Mutating a minibinder against lumazine synthase

The target is 6,7-dimethyl-8-ribityllumazine synthase from Balneolaceae, an enzyme of riboflavin synthesis.

Target sequence: MKNHRTLKASVEDPDSTIGIVVAKWNSFITDELLAGALEVLHQKGIEDERVVVVRCPGAYEIPFIARQLLPKVDGVITLGAVIRGDTPHFHYVCDAANRGITELNIQGNKPVVFGVLTTDNIEQAQQRAGIVESGKGNKGAEAALALLEMIDLNHQISQL

Starting design: NNPRNMTKEQLLARMEELIAEIEQYAAEIARLEEELEAAPKGEEGKAERKEIKKQIYSAKAERRQRSKHVEYRLQLYLQ

Modelled complex:
């Protein structure tokens, strides 16, 4: 009897076009998320001509721009930093971004990865954007790798 | 170790190590850029140029990361 088939992503030298939506709000964090994402894309062999970067005002606007990019690219990386303040605004923005990105993935056929930091303070965001040598990494870089995996898995599934 | 828990002496020592690594990556980038310029320009050199570009991006990323770690520690040191 044959075992079940396990699909594994291959992310080296893809022939993919990548969209990136990066929020301008908290740019001291989101610029580092973008740098991390671009580093991964370049390390995997995606050249600048295959990357489209769009800056938007804040995380609330990310789902709209991602939706506009999807017809033009093979997948979208979303990058943002929402840092909790003393009002419920934090929860509304996080909810809007999360629900919007989730809906794009459910209703569409191309991956949109979530690289939006939602933290209680600036230090937590710095630790997750490669600024602090603490071992928490760069979530923008992680999102880029995840997108490349999802694009490849999507392609493999389409060939079943 | 979290840099916020380091003494000023520990912060300075780590910054010195990071600066030395930054200098090493700067030298590596310069060497790789010379290799890229010297690589064949036509179709026969395309794969080689792409590989060198990947190495340049990787080295630049390593240098940038260490620069950010130095900046963060310097901020703590000056507090």
């Amino acid at each position: 009897m044959k075992n079940h088939r396990t699909l594994k992503a291959s992310v080296e030298d893809p022939d993919s076009t990548i969209g990136i939506v990066v929020a301008k709000w908290n740019s001291f964090i989101t610029d580092e998320l973008l740098a991390g994402a671009l580093e991964v894309l370049h390390q995997k062999g995606i050249e600048d001509e295959r990357v489209v970067v769009v800056r938007c005002p804040g995380a609330y606007e990310i789902p709209f721009i991602a939706r506009q990019l999807l017809p033009k690219v093979d997948g979208v990386i979303t990058l943002g930093a929402v840092i909790r303040g003393d009002t419920p605004h934090f929860h509304y923005v996080c909810d809007a971004a999360n629900r919007g990105i989730t809906e794009l993935n459910i209703q569409g056929n191309k991956p949109v990865v979530f690289g939006v930091l939602t933290t209680d303070n600036i230090e937590q965001a710095q630790q997750r954007a490669g600024i602090v040598e603490s071992g928490k990494g760069n979530k923008g870089a992680e999102a880029a790798l995840a997108l490349l995996e999802m694009i490849d898995l999507n392609h493999q599934i389409s060939q079943l | 170790n979290n840099p916020r828990n380091m003494t000023k002496e520990q912060l300075l020592a780590r910054m010195e190590e990071l600066i030395a690594e930054i200098e090493q990556y700067a030298a590596e980038i310069a060497r790789l850029e010379e290799e890229l310029e010297a690589a064949p320009k036509g179709e026969e050199g395309k794969a080689e140029r792409k590989e060198i570009k990947k190495q340049i991006y990787s080295a630049k990323a390593e240098r940038r990361q260490r620069s950010k770690h130095v900046e963060y520690r310097l901020q703590l040191y000056l507090q």

The 79-residue binder lays its second helix across an acidic surface. At one end, binder K50 and K54 pair with target D13. Midway, binder Y57 and A61 rest against target H42 and E39, while binder R64 and K68 pair with target E32. At the far end, binder P3, R14, H69, Y72 and R73 gather around the target's G130 to E133 loop, and binder R4 reaches target E123.

Every structure and outcome here is computed, and nothing has been measured. Each step mutates the binder in the best design so far and is compared with that design.

Step 1. Is R64A a downgrade? Prediction: yes, a large one. Binder R64 forms a salt bridge with target E32 and lies against target A35. With alanine, the binder has no reliable placement, probably because a methyl group offers neither the reach nor the charge.

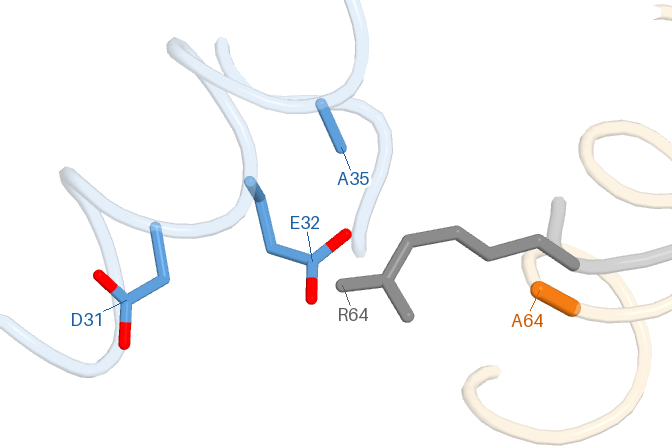
R64A near target D31, E32 and A35, with the old side chain gray, the new one orange and target residues blue. Here and below, any dashes link polar atoms that lie close in one sampled model; the text follows the consensus of the predictions, so the two can differ.

Step 2. Is K54E a gain, a loss or neutral for binding? Prediction: a large loss. Binder K54, on the second helix, pairs with target D13. Glutamate would turn that attraction into repulsion, which may explain why the model cannot settle on a bound arrangement.

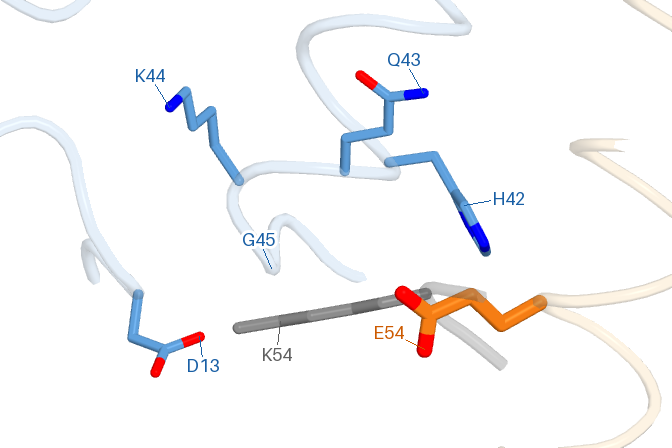
K54E near target D13 and H42 to G45.

Step 3. Should Y57I go into affinity maturation? Prediction: no, it seems to undermine binding badly. Binder Y57 rests against target H42, and the isoleucine variant finds no convincing fit. A shorter, branched side chain probably cannot replace the ring's broad face.

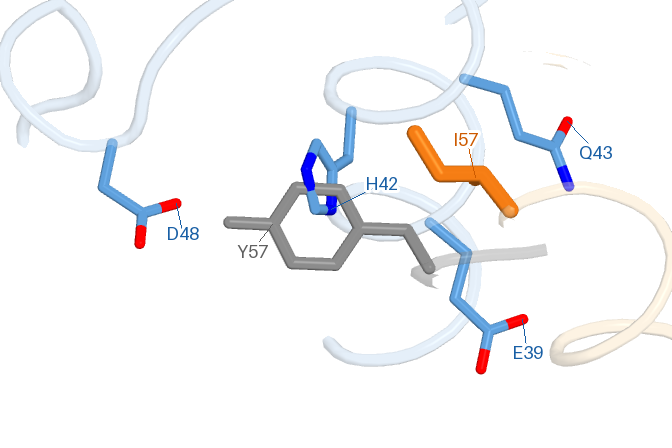
Y57I near target E39, H42 and Q43.

Step 4. Is binding up, down or flat after K50R and R73P? Prediction: far down. Binder K50 pairs with target D13 and touches G45, while binder R73 pairs with target E133. The variant's position is uncertain. Arginine keeps the charge at 50, so the helix-breaking proline is the likelier culprit, though neither is tested alone.

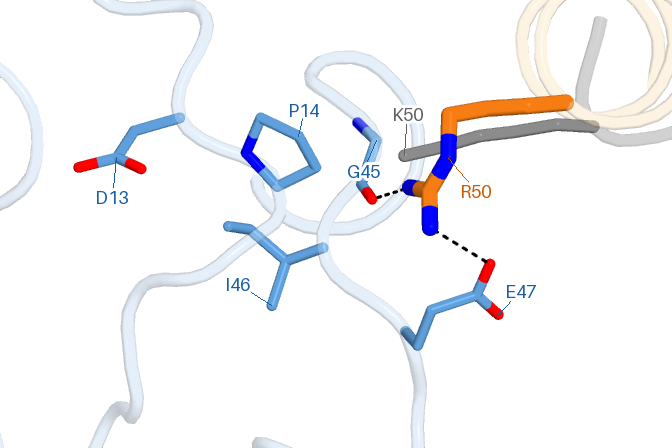
K50R near target D13, G45 and E47.

Step 5. Do Q65L and H69R make a downgrade? Prediction: yes, a severe one. Binder Q65 only grazes target G130, but binder H69 hydrogen-bonds to that residue's backbone and nestles against target I131, V132 and E133. No dependable complex emerges. Arginine may be too long for this niche, although the leucine could also contribute.

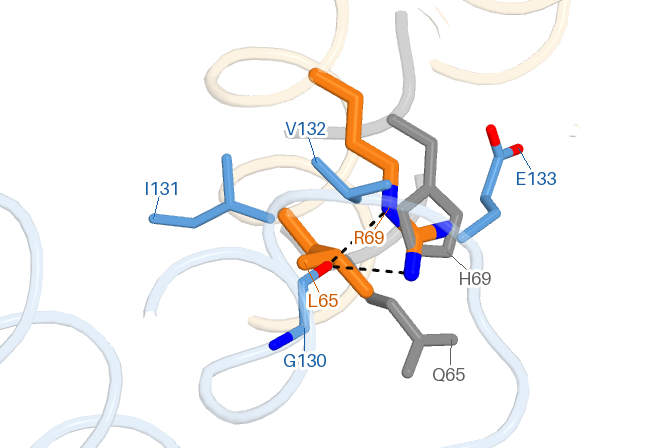
H69R and Q65L near target G130 to E133.

Step 6. Does E34A count as a gain, a loss or neutral? Prediction: a gain. Position 34, on the binder's first helix, has no lasting contact with the target before or after, so contacts do not explain the result. Alanine may help by favoring the helix. E34A is carried forward.

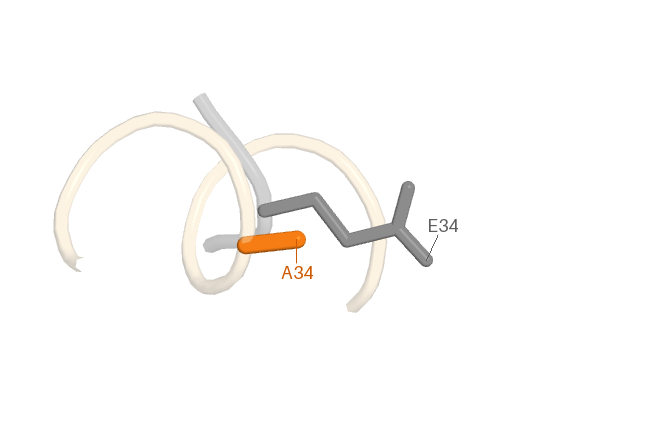
E34A, with no target residue close enough to draw.

Step 7. Should N1D, Q65D and K68L go forward? Prediction: no, they seem to weaken binding greatly. Binder N1 makes a backbone hydrogen bond to target S134, binder Q65 skims target G130, and binder K68 pairs with target E32. The variant cannot be placed with confidence. Removing a salt bridge and adding acids near an acidic surface could both hurt.

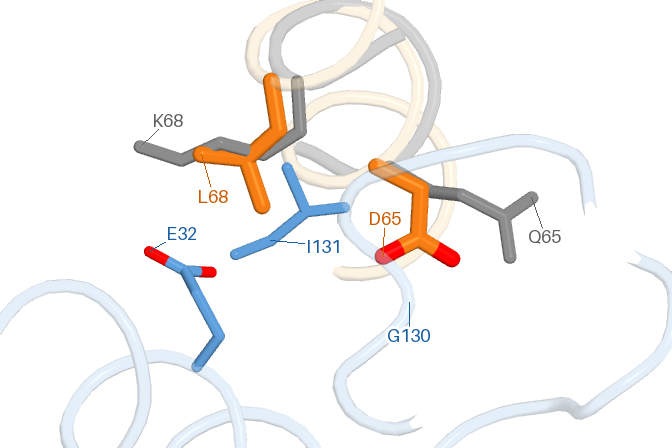
K68L and Q65D near target E32, G130 and I131.

Step 8. Up, down or flat: where is binding after Y57F and S58H? Prediction: down. Binder F57 keeps the contact with target H42 and adds L38 and E39. Binder H58 hydrogen-bonds to target E39, where serine only brushed Q43, and binder Y72 gains target Q126. However, binder K50 leaves target D13 and G45 for E47, and binder K54 also loses D13. The new contacts apparently do not make up for releasing that loop.

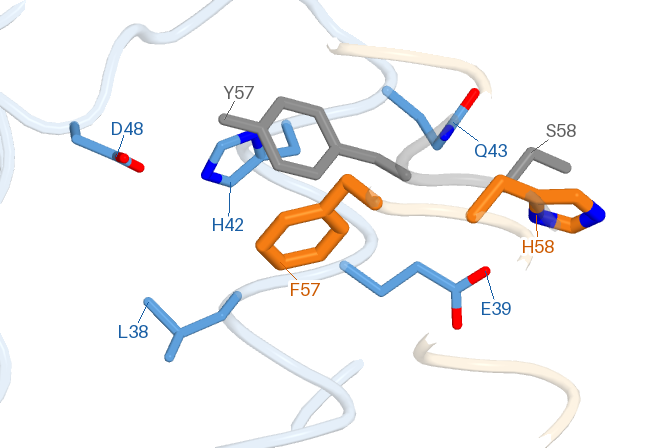
Y57F and S58H near target L38, E39, H42 and Q43.

Step 9. Are N1S, R4K and R73Y together a downgrade? Prediction: no, an upgrade. In the binder's opening loop, S1 grazes target E133 in place of the bond to S134, and K4 keeps the salt bridge to target E123. Binder Y73 still lies against target E133, with a hydrogen bond replacing the salt bridge. Binder R64 trades its contact with target A35 for a salt bridge to E39, which may outweigh binder E51 now sitting near the like-charged target D13. No single mutation can take the credit, and all three are kept.

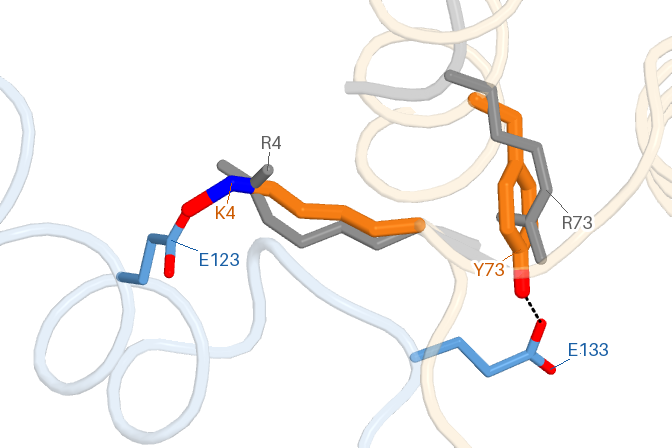
R4K and R73Y near target E123 and E133.

Step 10. Do A20V and A47K amount to a gain, a loss or neither? Prediction: a gain. Binder positions 20, on the first helix, and 47, on the second, hold no persistent target contact in either form. The cause is unclear, though extra positive charge may suit the acidic target. Both are carried forward.

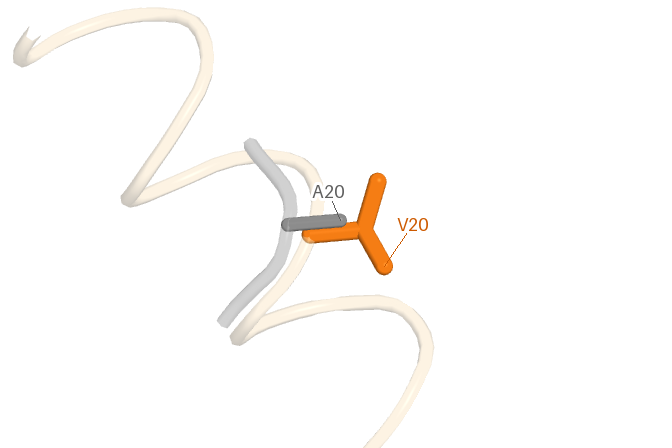
A20V, with no target residue near enough to show.

Step 11. Should K46R, Q55K and S58A go into affinity maturation? Prediction: they are optional, as binding seems unaffected. On the second helix, positions 46 and 55 stay free of the target, while binder A58 sits against target Q43 more fully than serine does. That brings no evident net benefit, and the mutations are not kept.

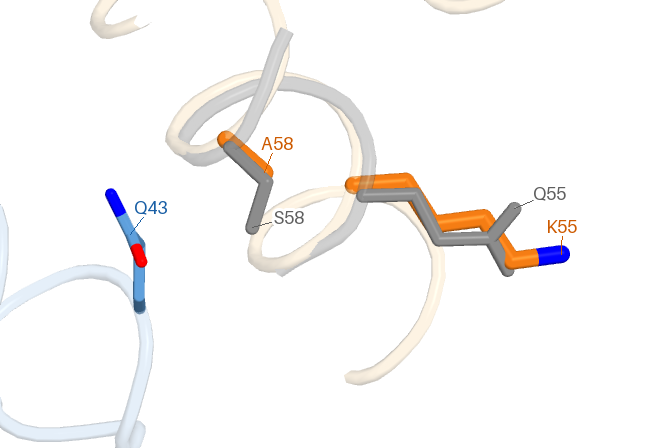
S58A and Q55K, with target Q43.

Step 12. Is binding up, down or flat with Y57P and K68R? Prediction: sharply down. By now binder Y57 touches target H42 and Q43 and hydrogen-bonds to E47, while binder K68 still pairs with target E32. The variant has no trustworthy docking. Proline removes the ring and probably distorts the helix, so this says little about arginine at 68.

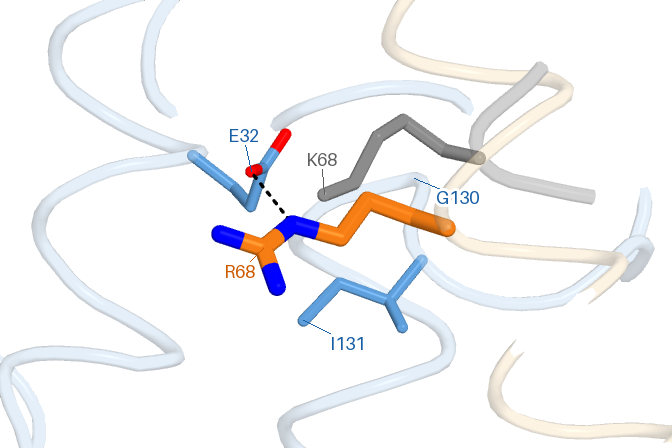
K68R near target E32, G130 and I131.

Step 13. Should Y72F with Y73P be considered a downgrade? Prediction: yes, a large one. Binder Y72 covers the nonpolar target residues I131 and V132, and binder Y73 hydrogen-bonds to target E133. The binding mode becomes uncertain. Phenylalanine keeps the ring, so suspicion falls on proline at 73, as in step 4.

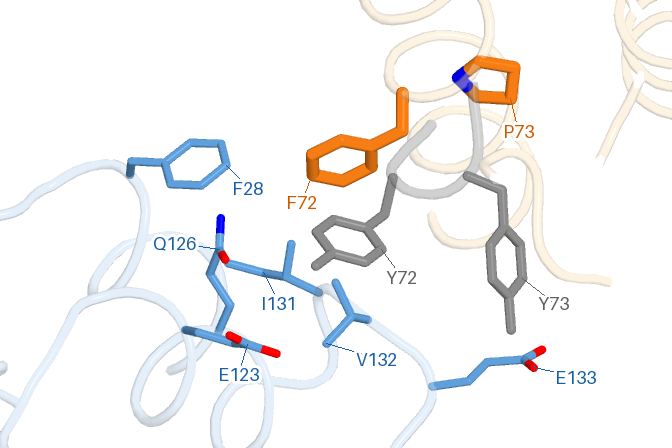
Y72F and Y73P near target E123, Q126 and I131 to E133.

Step 14. Is E33K a gain, a loss or neutral? Prediction: a heavy loss. Neither residue at this first-helix position keeps contact with the target, so the interface offers no explanation. The binder's own fold may be disturbed. Added positive charge evidently does not help everywhere.

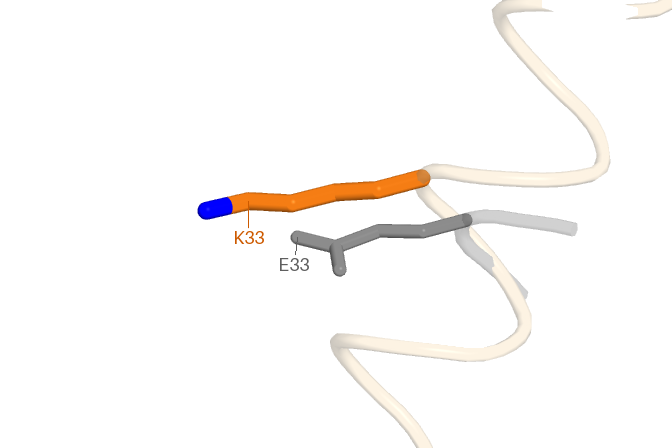
E33K, with no target residue within drawing range.

Step 15. Should R64N and Y72L be taken forward? Prediction: no, they seem very damaging to binding. Binder R64 now bridges target E32 and E39, and binder Y72 covers target I131 and V132. The model finds no clear placement. Asparagine is short and neutral, like the alanine of step 1, so it may account for the loss, but leucine's share is unknown.

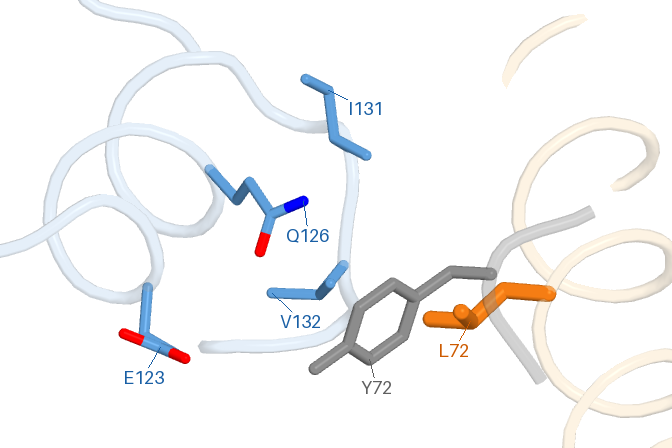
Y72L near target E123, Q126, I131 and V132.

Step 16. Does binding go up, down or stay flat after S1N, L12K and Q75G? Prediction: far down. Binder position 1 loses its faint touch on target E133, and positions 12 and 75 have no regular target contact either way. So small a contact change explains little. Replacing a nonpolar residue in the first helix and putting flexible glycine in the second may destabilize the binder.

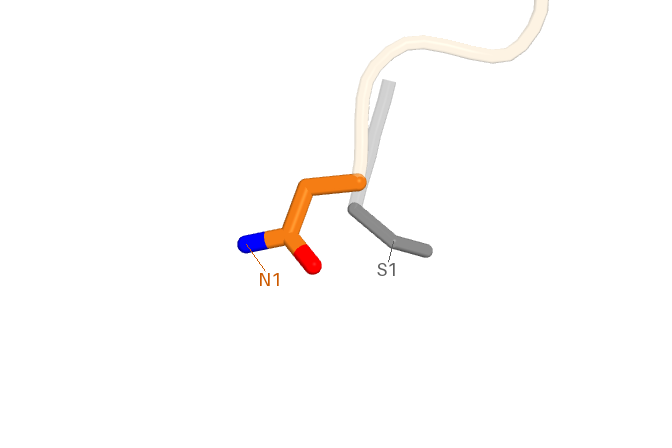
S1N, with no target residue close enough to appear.

Step 17. Are R14E and L18F a downgrade? Prediction: yes, a steep one. From the first helix, binder R14 pairs with target E133 and binder L18 just reaches it. The variant lacks a credible bound position. Charge reversal beside E133 is a plausible cause, though the bulkier phenylalanine may also interfere.

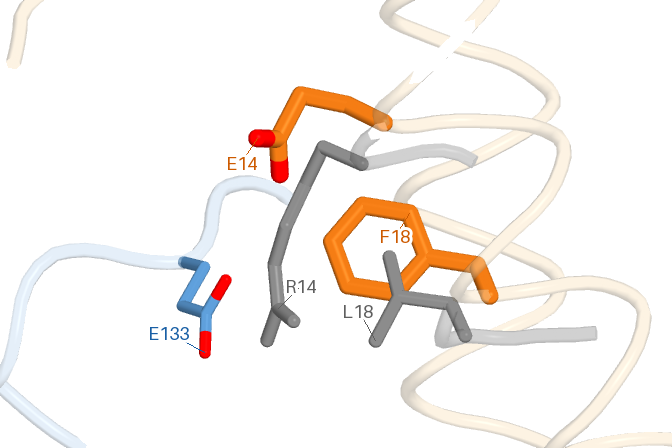
R14E and L18F near target E133.

The best design overall comes from step 10 and carries N1S, R4K, A20V, E34A, A47K and R73Y. It is predicted to bind far better than the start, with a confidently modelled interface.

Final design: SNPKNMTKEQLLARMEELIVEIEQYAAEIARLEAELEAAPKGEEGKKERKEIKKQIYSAKAERRQRSKHVEYYLQLYLQ

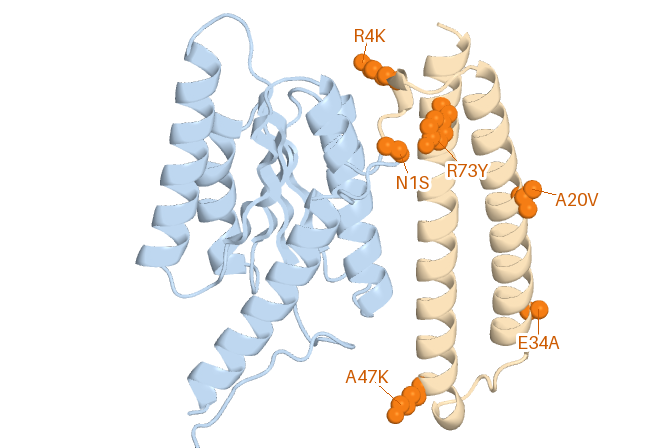
The final complex, with the target pale blue, the binder pale orange and side chains that differ from the start as orange spheres.

The predictions favor long, positive side chains facing the target's acids. Single mutations support this most clearly at binder K54, which ends up pairing with target E12 and D13, and binder R64, which bridges target E32 and E39. Binder K50 by target D13, K68 by E32, K4 by E123 and R14 by E133 fit the same pattern, on less direct evidence.

They also favor an aromatic ring at binder 57 against target H42, with tyrosine adding a bond to target E47. At the target's G130 to E133 loop, the best design uses binder H69 to bond to the backbone, P3 and Y72 to cover nonpolar side chains, and Y73 to hydrogen-bond to E133.

The predictions argue against acids at binder 54 and probably 14, short side chains at 64, losing hold of target D13, and proline in the second helix. Positions away from the interface matter too, with E34A favored and E33K strongly disfavored.